The target was the MRH domain of human endoplasmic reticulum lectin 1.

Target sequence: SSCSYRIESYWTYEVCHGKHIRQYHEEKETGQKINIHEYYLGNMLAKNLLFEKEREAEEKEKSNEIPTKNIEGQMTPYYPVGMGNGTPCSLKQNRPRSSTVMYICHPESKHEILSVAEVTTCEYEVVILTPLLCSH

Starting minibinder sequence: SVLKRLQRKLLKLIRQAESGKVSPARIIKSLKKLRREAEAEAKAIRKAAREAGGDSKLGRSLFMEQAAVVVVIFMIDALLEDSEEELAALRARQ

This is the structural model for those sequences.
Amino acid sequence: SSCSYRIESYWTYEVCHGKHIRQYHEEKETGQKINIHEYYLGNMLAKNLLFEKEREAEEKEKSNEIPTKNIEGQMTPYYPVGMGNGTPCSLKQNRPRSSTVMYICHPESKHEILSVAEVTTCEYEVVILTPLLCSH
Amino acid sequence: SVLKRLQRKLLKLIRQAESGKVSPARIIKSLKKLRREAEAEAKAIRKAAREAGGDSKLGRSLFMEQAAVVVVIFMIDALLEDSEEELAALRARQ
Repeated sequence: SSCSYRIESYWTYEVCHGKHIRQYHEEKETGQKINIHEYYLGNMLAKNLLFEKEREAEEKEKSNEIPTKNIEGQMTPYYPVGMGNGTPCSLKQNRPRSSTVMYICHPESKHEILSVAEVTTCEYEVVILTPLLCSH
Repeated sequence: SVLKRLQRKLLKLIRQAESGKVSPARIIKSLKKLRREAEAEAKAIRKAAREAGGDSKLGRSLFMEQAAVVVVIFMIDALLEDSEEELAALRARQ
């Protein structure tokens, strides 16, 4: 499967393109047992994604504005994809975790995860670099 | 639009795959055909975006359309992988 990984100090983030976003931590307990802590931060459900993208595309078409984000000192256009139906969040009355994936053109990238941020409780932003969005 | 047509075709194939009523081999064939359509559209959009220039209103709109088609291709590839694994498992049982 085509997945990208980003290893941080506690969490490892996994983005399987077209499928899901997951964070996990492997912890070795006494006696060689491995304990895995994991949460799905979003799942790509084709019917939900298609409805959400259609609504967002209509709204952005009216404005004629492309969203931008400051990436390494440059205001960079990105394409947002909403991904919901993650692991229920106990701190939010079991609301499913959700993410916004931000795809950005980078000509020499291999669909890598530039950053992951929990922007509010159980809501995430994931920046992915891909050459497939480059015009050149 | 062409993007909406691609998205609707993909949704239909996802539903067929989830139903189990269409063989994995037929799903794979249809997905490969759809992938070729999506690739051709992405290439055409990319060329048009390059010709329009990145700072133009048209160029920015084409960037968004290109990105949406790329996401469709990602989803096609994910379903192809699942369907190919299913087909291989089916053939191994014979």

All structures and binding outcomes here were computed, with no affinity measurement behind them.

The first candidate combined A68S and M75L, and was predicted to bind more weakly than the start. Both swaps lay in helix 3. A68 had rested against target Y79, and serine made that contact a hydrogen bond. L75 kept methionine's contacts with target M44 and L49 and added G18, A46 and L50. Binder F63, however, left target P77 and Y78. That loss, or the cost of burying a hydroxyl, may have outweighed the gains, and the start was retained.

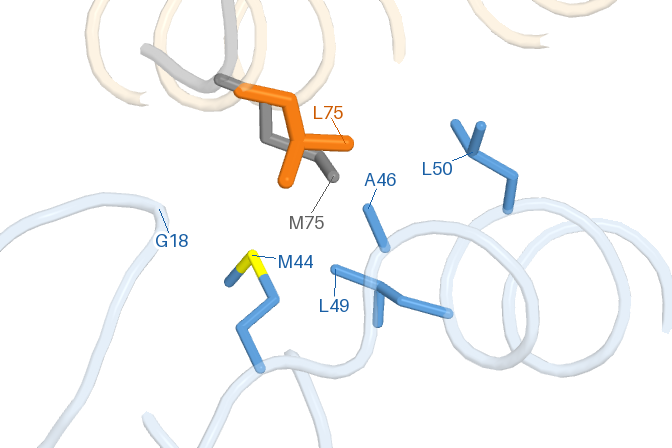
M75L beside target G18, M44, A46, L49 and L50, with the old side chain gray, the new one orange and target residues blue. Here and below, any dashes link polar atoms that lie close in one sampled model; the discussion ignores those that don't recur across predictions.

For M64R, alone in helix 3, the bottom line was slightly better predicted binding. Methionine had lain against target I66 and Y79; arginine reached target K60 and hydrogen-bonded to the backbone of S63 and E65. Exposed carbonyls suit a guanidinium group, which plausibly explained the gain. Binder Q66 also turned from target L132 and L133 to hydrogen-bond with Y79. This became the best design so far.

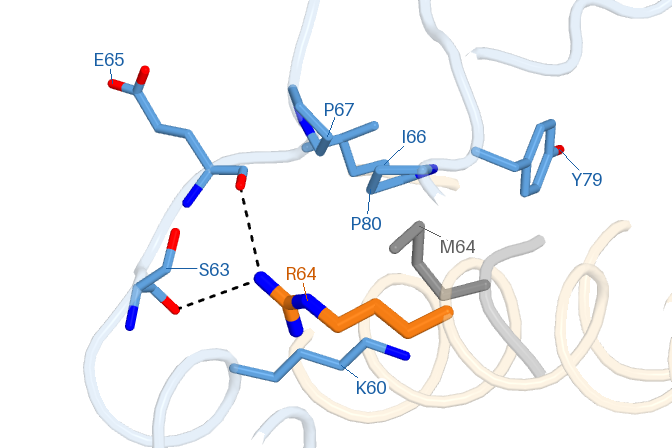
M64R with target K60, S63, E65, I66 and Y79.

L10I, in helix 1, registered as probably neutral for predicted affinity. Leucine had only grazed target L49, and isoleucine found no lasting partner, so there was apparently little to lose. The swap was not kept.

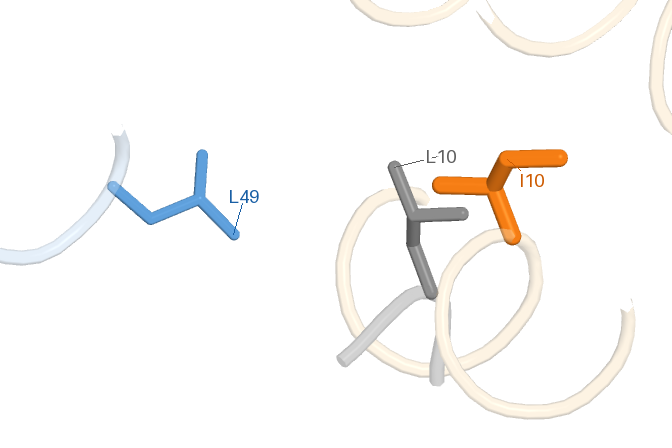
L10I and target L49.

Together, Q66L, M75L and E81D in helix 3 were predicted to make the binder more potent. L66 traded glutamine's hydrogen bond with target Y79 for a nonpolar contact with L133, which binder F63 also regained. L75 sat against target G18, M44 and A46, giving up L49. The shorter acid, D81, left target S1 for a hydrogen bond to S2 and a salt bridge to K19. Better hydrophobic matching around target L133 was a reasonable explanation, though no swap was isolated. All three were carried forward.

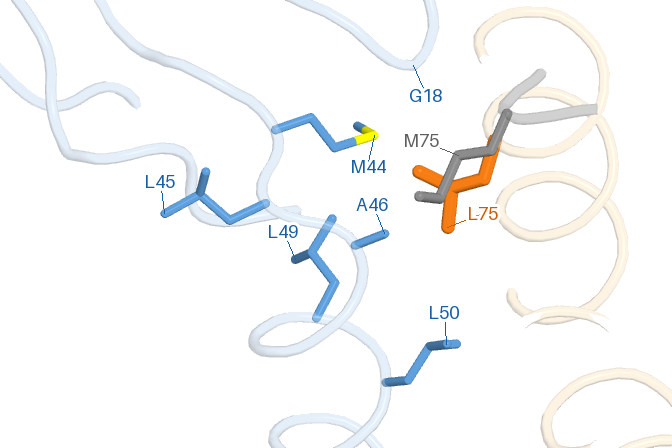
M75L among target G18, M44, A46, L49 and L50.

The verdict on K4H, R60W and F74E was poorer predicted binding. Binder F74 had nestled among target H17, Y103, H111 and L132, whereas glutamate managed only a hydrogen bond to H111. In helix 1, H4 exchanged a salt bridge with target E54 for contact with R55, while binder W60 kept target I66 and added P77. The binder also shifted on the target. I suspected the charge placed in a largely aromatic pocket, but all three swaps were dropped.

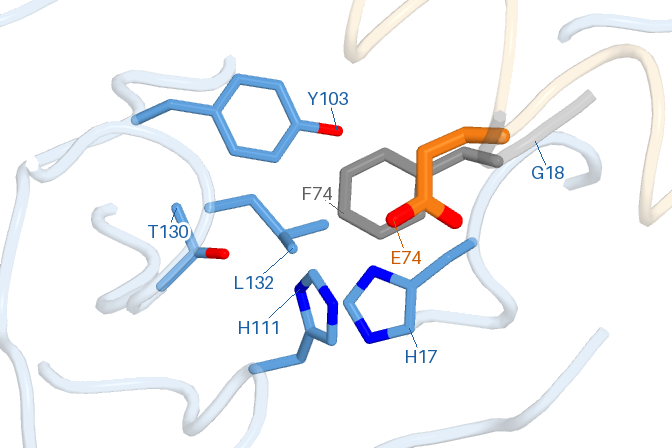
F74E with target H17, Y103, H111 and L132.

F63M, A67E and F74T, all in helix 3, pointed to a large loss of predicted affinity. Binder F63 had spanned target I66, P77, Y78 and L133, but methionine reached only Y79. T74 retained just target H17. E67 stayed against target Y79 and formed a salt bridge with K53 in a displaced pose. Removing both rings while putting a charge between them probably undermined the hydrophobic face, and the candidate was set aside.

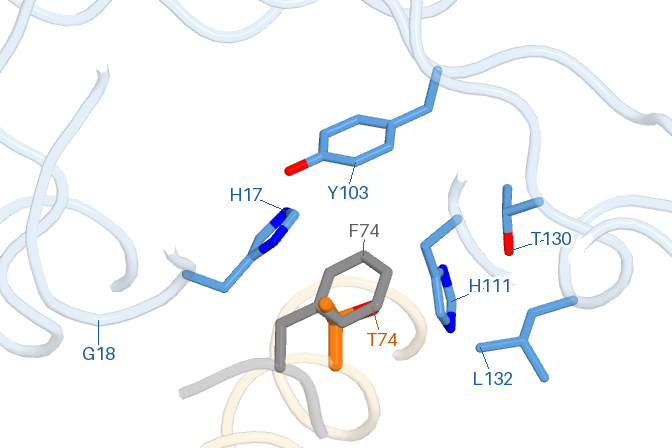
F74T with target H17, Y103, H111 and L132.

I14V, R46Q and L75M, one in each helix, were expected to leave the binder about as potent as the best design so far. V14 touched target A46, which isoleucine had only brushed. Binder Q46 preserved arginine's hydrogen bond to the backbone of target L132 and added one to C134. M75 kept leucine's partners and recovered target L49. With the main contacts of each position preserved, leucine and methionine both seemed acceptable at 75. None of these swaps was adopted.

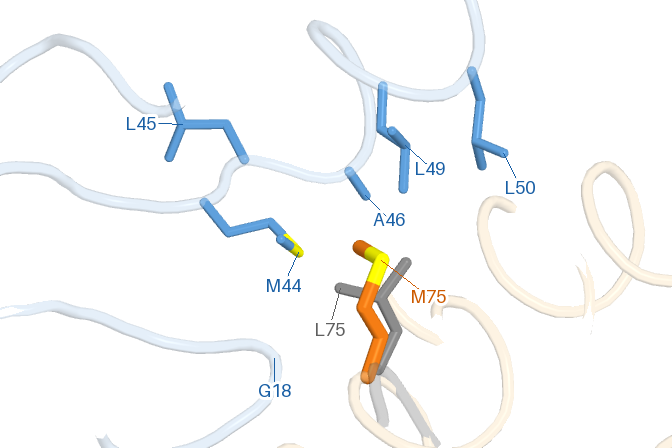
L75M beside target G18, M44, A46 and L49.

For E18W, A67Y and D81H, the computed result was far poorer binding. The complex could not be modelled reliably, so there were no new contacts to interpret. Previously, binder E18 and D81 had formed salt bridges with target K47 and K19, respectively, and binder A67 had sat against target Y79. Losing the acids, crowding the interface with tyrosine, or both could have been responsible. The candidate was discarded.

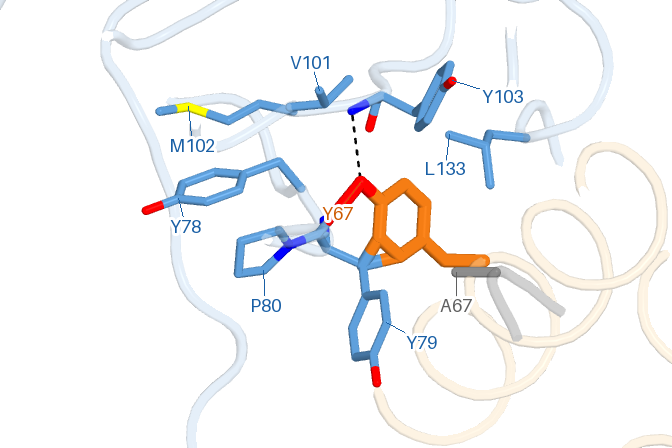
A67Y with target Y78, Y79, Y103 and L133.

F63W, R64M and A67F, clustered in helix 3, signalled a steep fall in predicted affinity. W63 held target I66 and L133 and gained S135, but lost P77 and Y78. M64 returned to target I66 and Y79, and binder F67 reached beyond target Y79 to Y103 and L133. The pose moved, and binder L66 came off target L133. Every enlargement of A67 had now accompanied a large loss, suggesting little room there, although other swaps always came along. The best design so far stood.

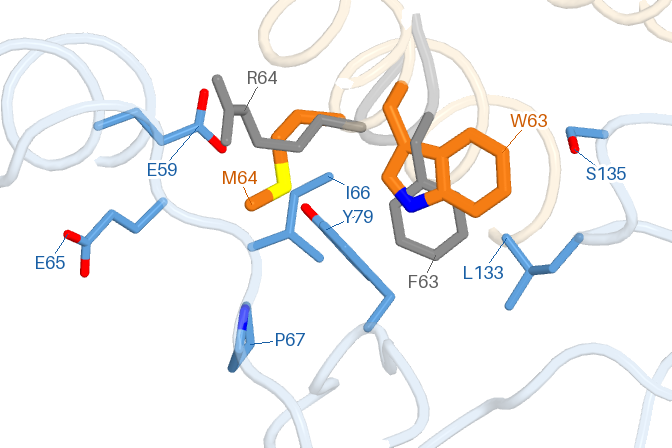
F63W and R64M with target E65, I66, Y79, L133 and S135.

K4R and L11Q, in helix 1, were predicted to render the binder less potent. R4 kept the salt bridge to target E54 and added E58. Binder L11 had leaned on target K47 and L50, whereas glutamine moved to F51; farther away, binder D81 lost its bridge to target K19. Since arginine extended its charge pairing, replacing a hydrophobic leucine with an amide seemed the likelier cost. The pair was not retained.

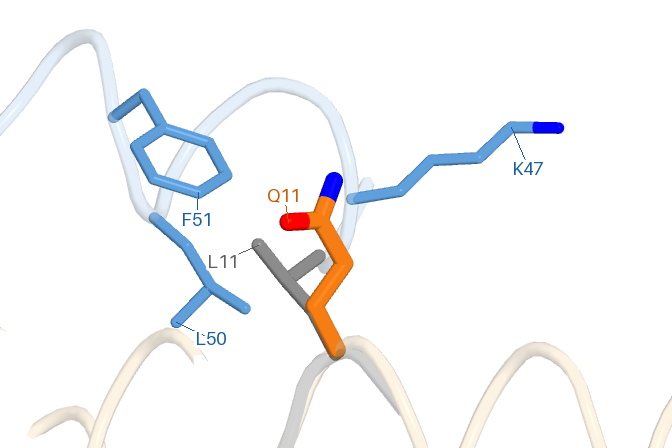
L11Q near target K47, L50 and F51.

The net effect of R60V and A78S, toward opposite ends of helix 3's binding face, was weaker modelled binding. V60 still touched target I66 and added N64 and E65. S78 stayed against target G18 and K19 and gained a hydrogen bond to the G18 backbone. These contacts did not explain the decline, though both new residues favor helices less than those they replaced. Neither was kept.

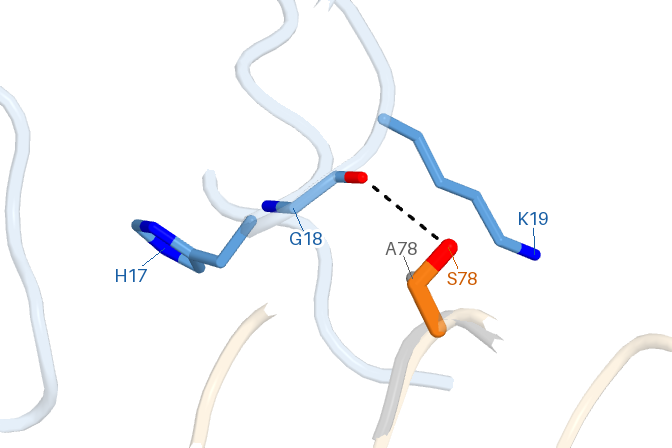
A78S beside target H17, G18 and K19.

L10Y, S61R and A67G indicated a gain in predicted affinity. In helix 1, Y10 lightly brushed target A46 and L49, where leucine had made no consistent contact. In helix 3, neither serine nor arginine at 61 engaged the target steadily, and G67 only skimmed target Y79 and L133. Nearby, however, binder F63 gained target Y79 and binder R64 gained target I66. Removing alanine's methyl may have let the helix settle closer, consistent with the results for bulkier residues at 67, but the credit belonged to the set. It became the best design so far.

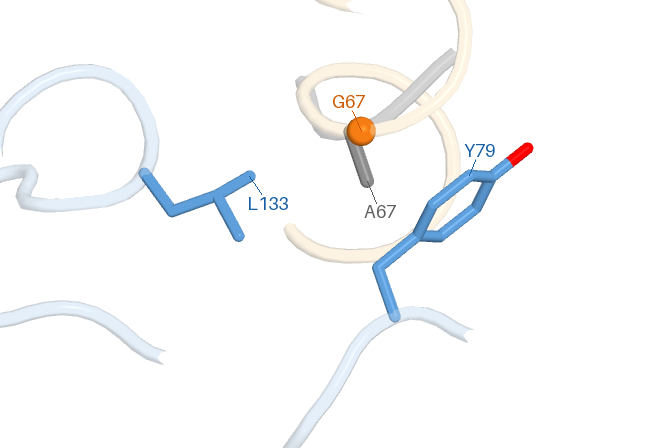
A67G with target Y79 and L133.

R60H, L66V and E86K, in helix 3, were expected to make the binder less potent. H60 reproduced arginine's hydrogen bond to the backbone of target N64 and its contact with I66. The shorter V66 scarcely reached target L133, and binder K86 forfeited glutamate's salt bridge with target K19. Either loss could have mattered, and the swaps were left behind.

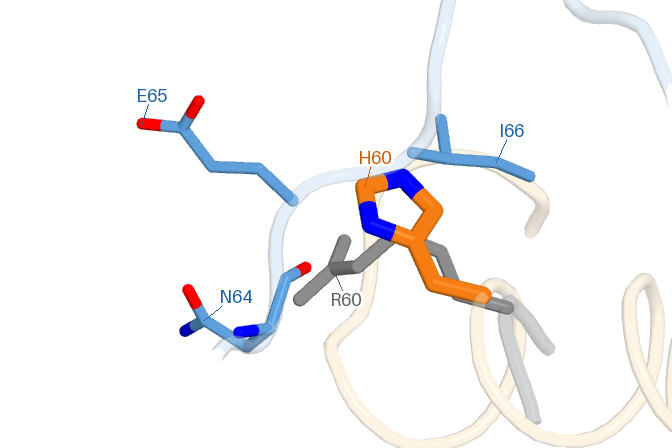
R60H with target N64, E65 and I66.

For K4R and E85R, the upshot was slightly improved predicted binding. In helix 1, K4 had only grazed target K53, while arginine formed salt bridges with E54 and E58. In helix 3, E85 had lacked a steady partner, and R85 brought a like charge near target K19, which switched its salt bridge from binder E86 to D81. The helix 1 pairing may have outweighed that repulsion, which would also fit L11Q having been the earlier liability. Both swaps were kept.

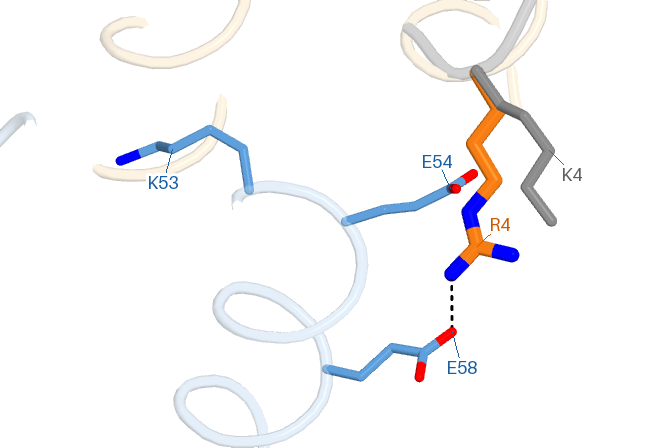
K4R with target K53, E54 and E58.

That candidate was the best overall, with far better predicted binding than the start. It carried K4R, L10Y, S61R, M64R, Q66L, A67G, M75L, E81D and E85R.

Final sequence: SVLRRLQRKYLKLIRQAESGKVSPARIIKSLKKLRREAEAEAKAIRKAAREAGGDSKLGRRLFRELGAVVVVIFLIDALLDDSERELAALRARQ

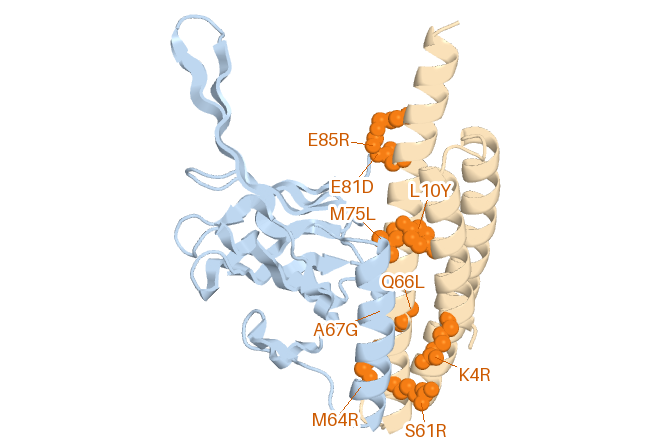
The whole final complex, with the target pale blue, the binder pale orange and side chains that differ from the start as orange spheres.

Taken together, the predictions favored a hydrophobic face on helix 3, bearing in mind that most swaps were judged in groups. They preferred phenylalanine at 63 against target I66, P77, Y78 and Y79, and at 74 among target H17, Y103, H111 and L132. Leucine suited 66 beside target L133, leucine or methionine suited 75 beside target M44, and 67 did best when very small. In helix 1, L11 extended this face onto target K47 and L50.

Around the rim, the predictions favored arginines at 60 and 64 bonding to the target backbone, arginine at 4 facing target E54 and E58, and acids at 81 and 82 near target K19, although the D81 bridge came and went without tracking the outcome. They disfavored candidates that put bulk or charge at 67, removed the rings at 63 or 74, replaced R60, shortened L66, or made 11, 68 or 78 polar, even when a new hydrogen bond appeared.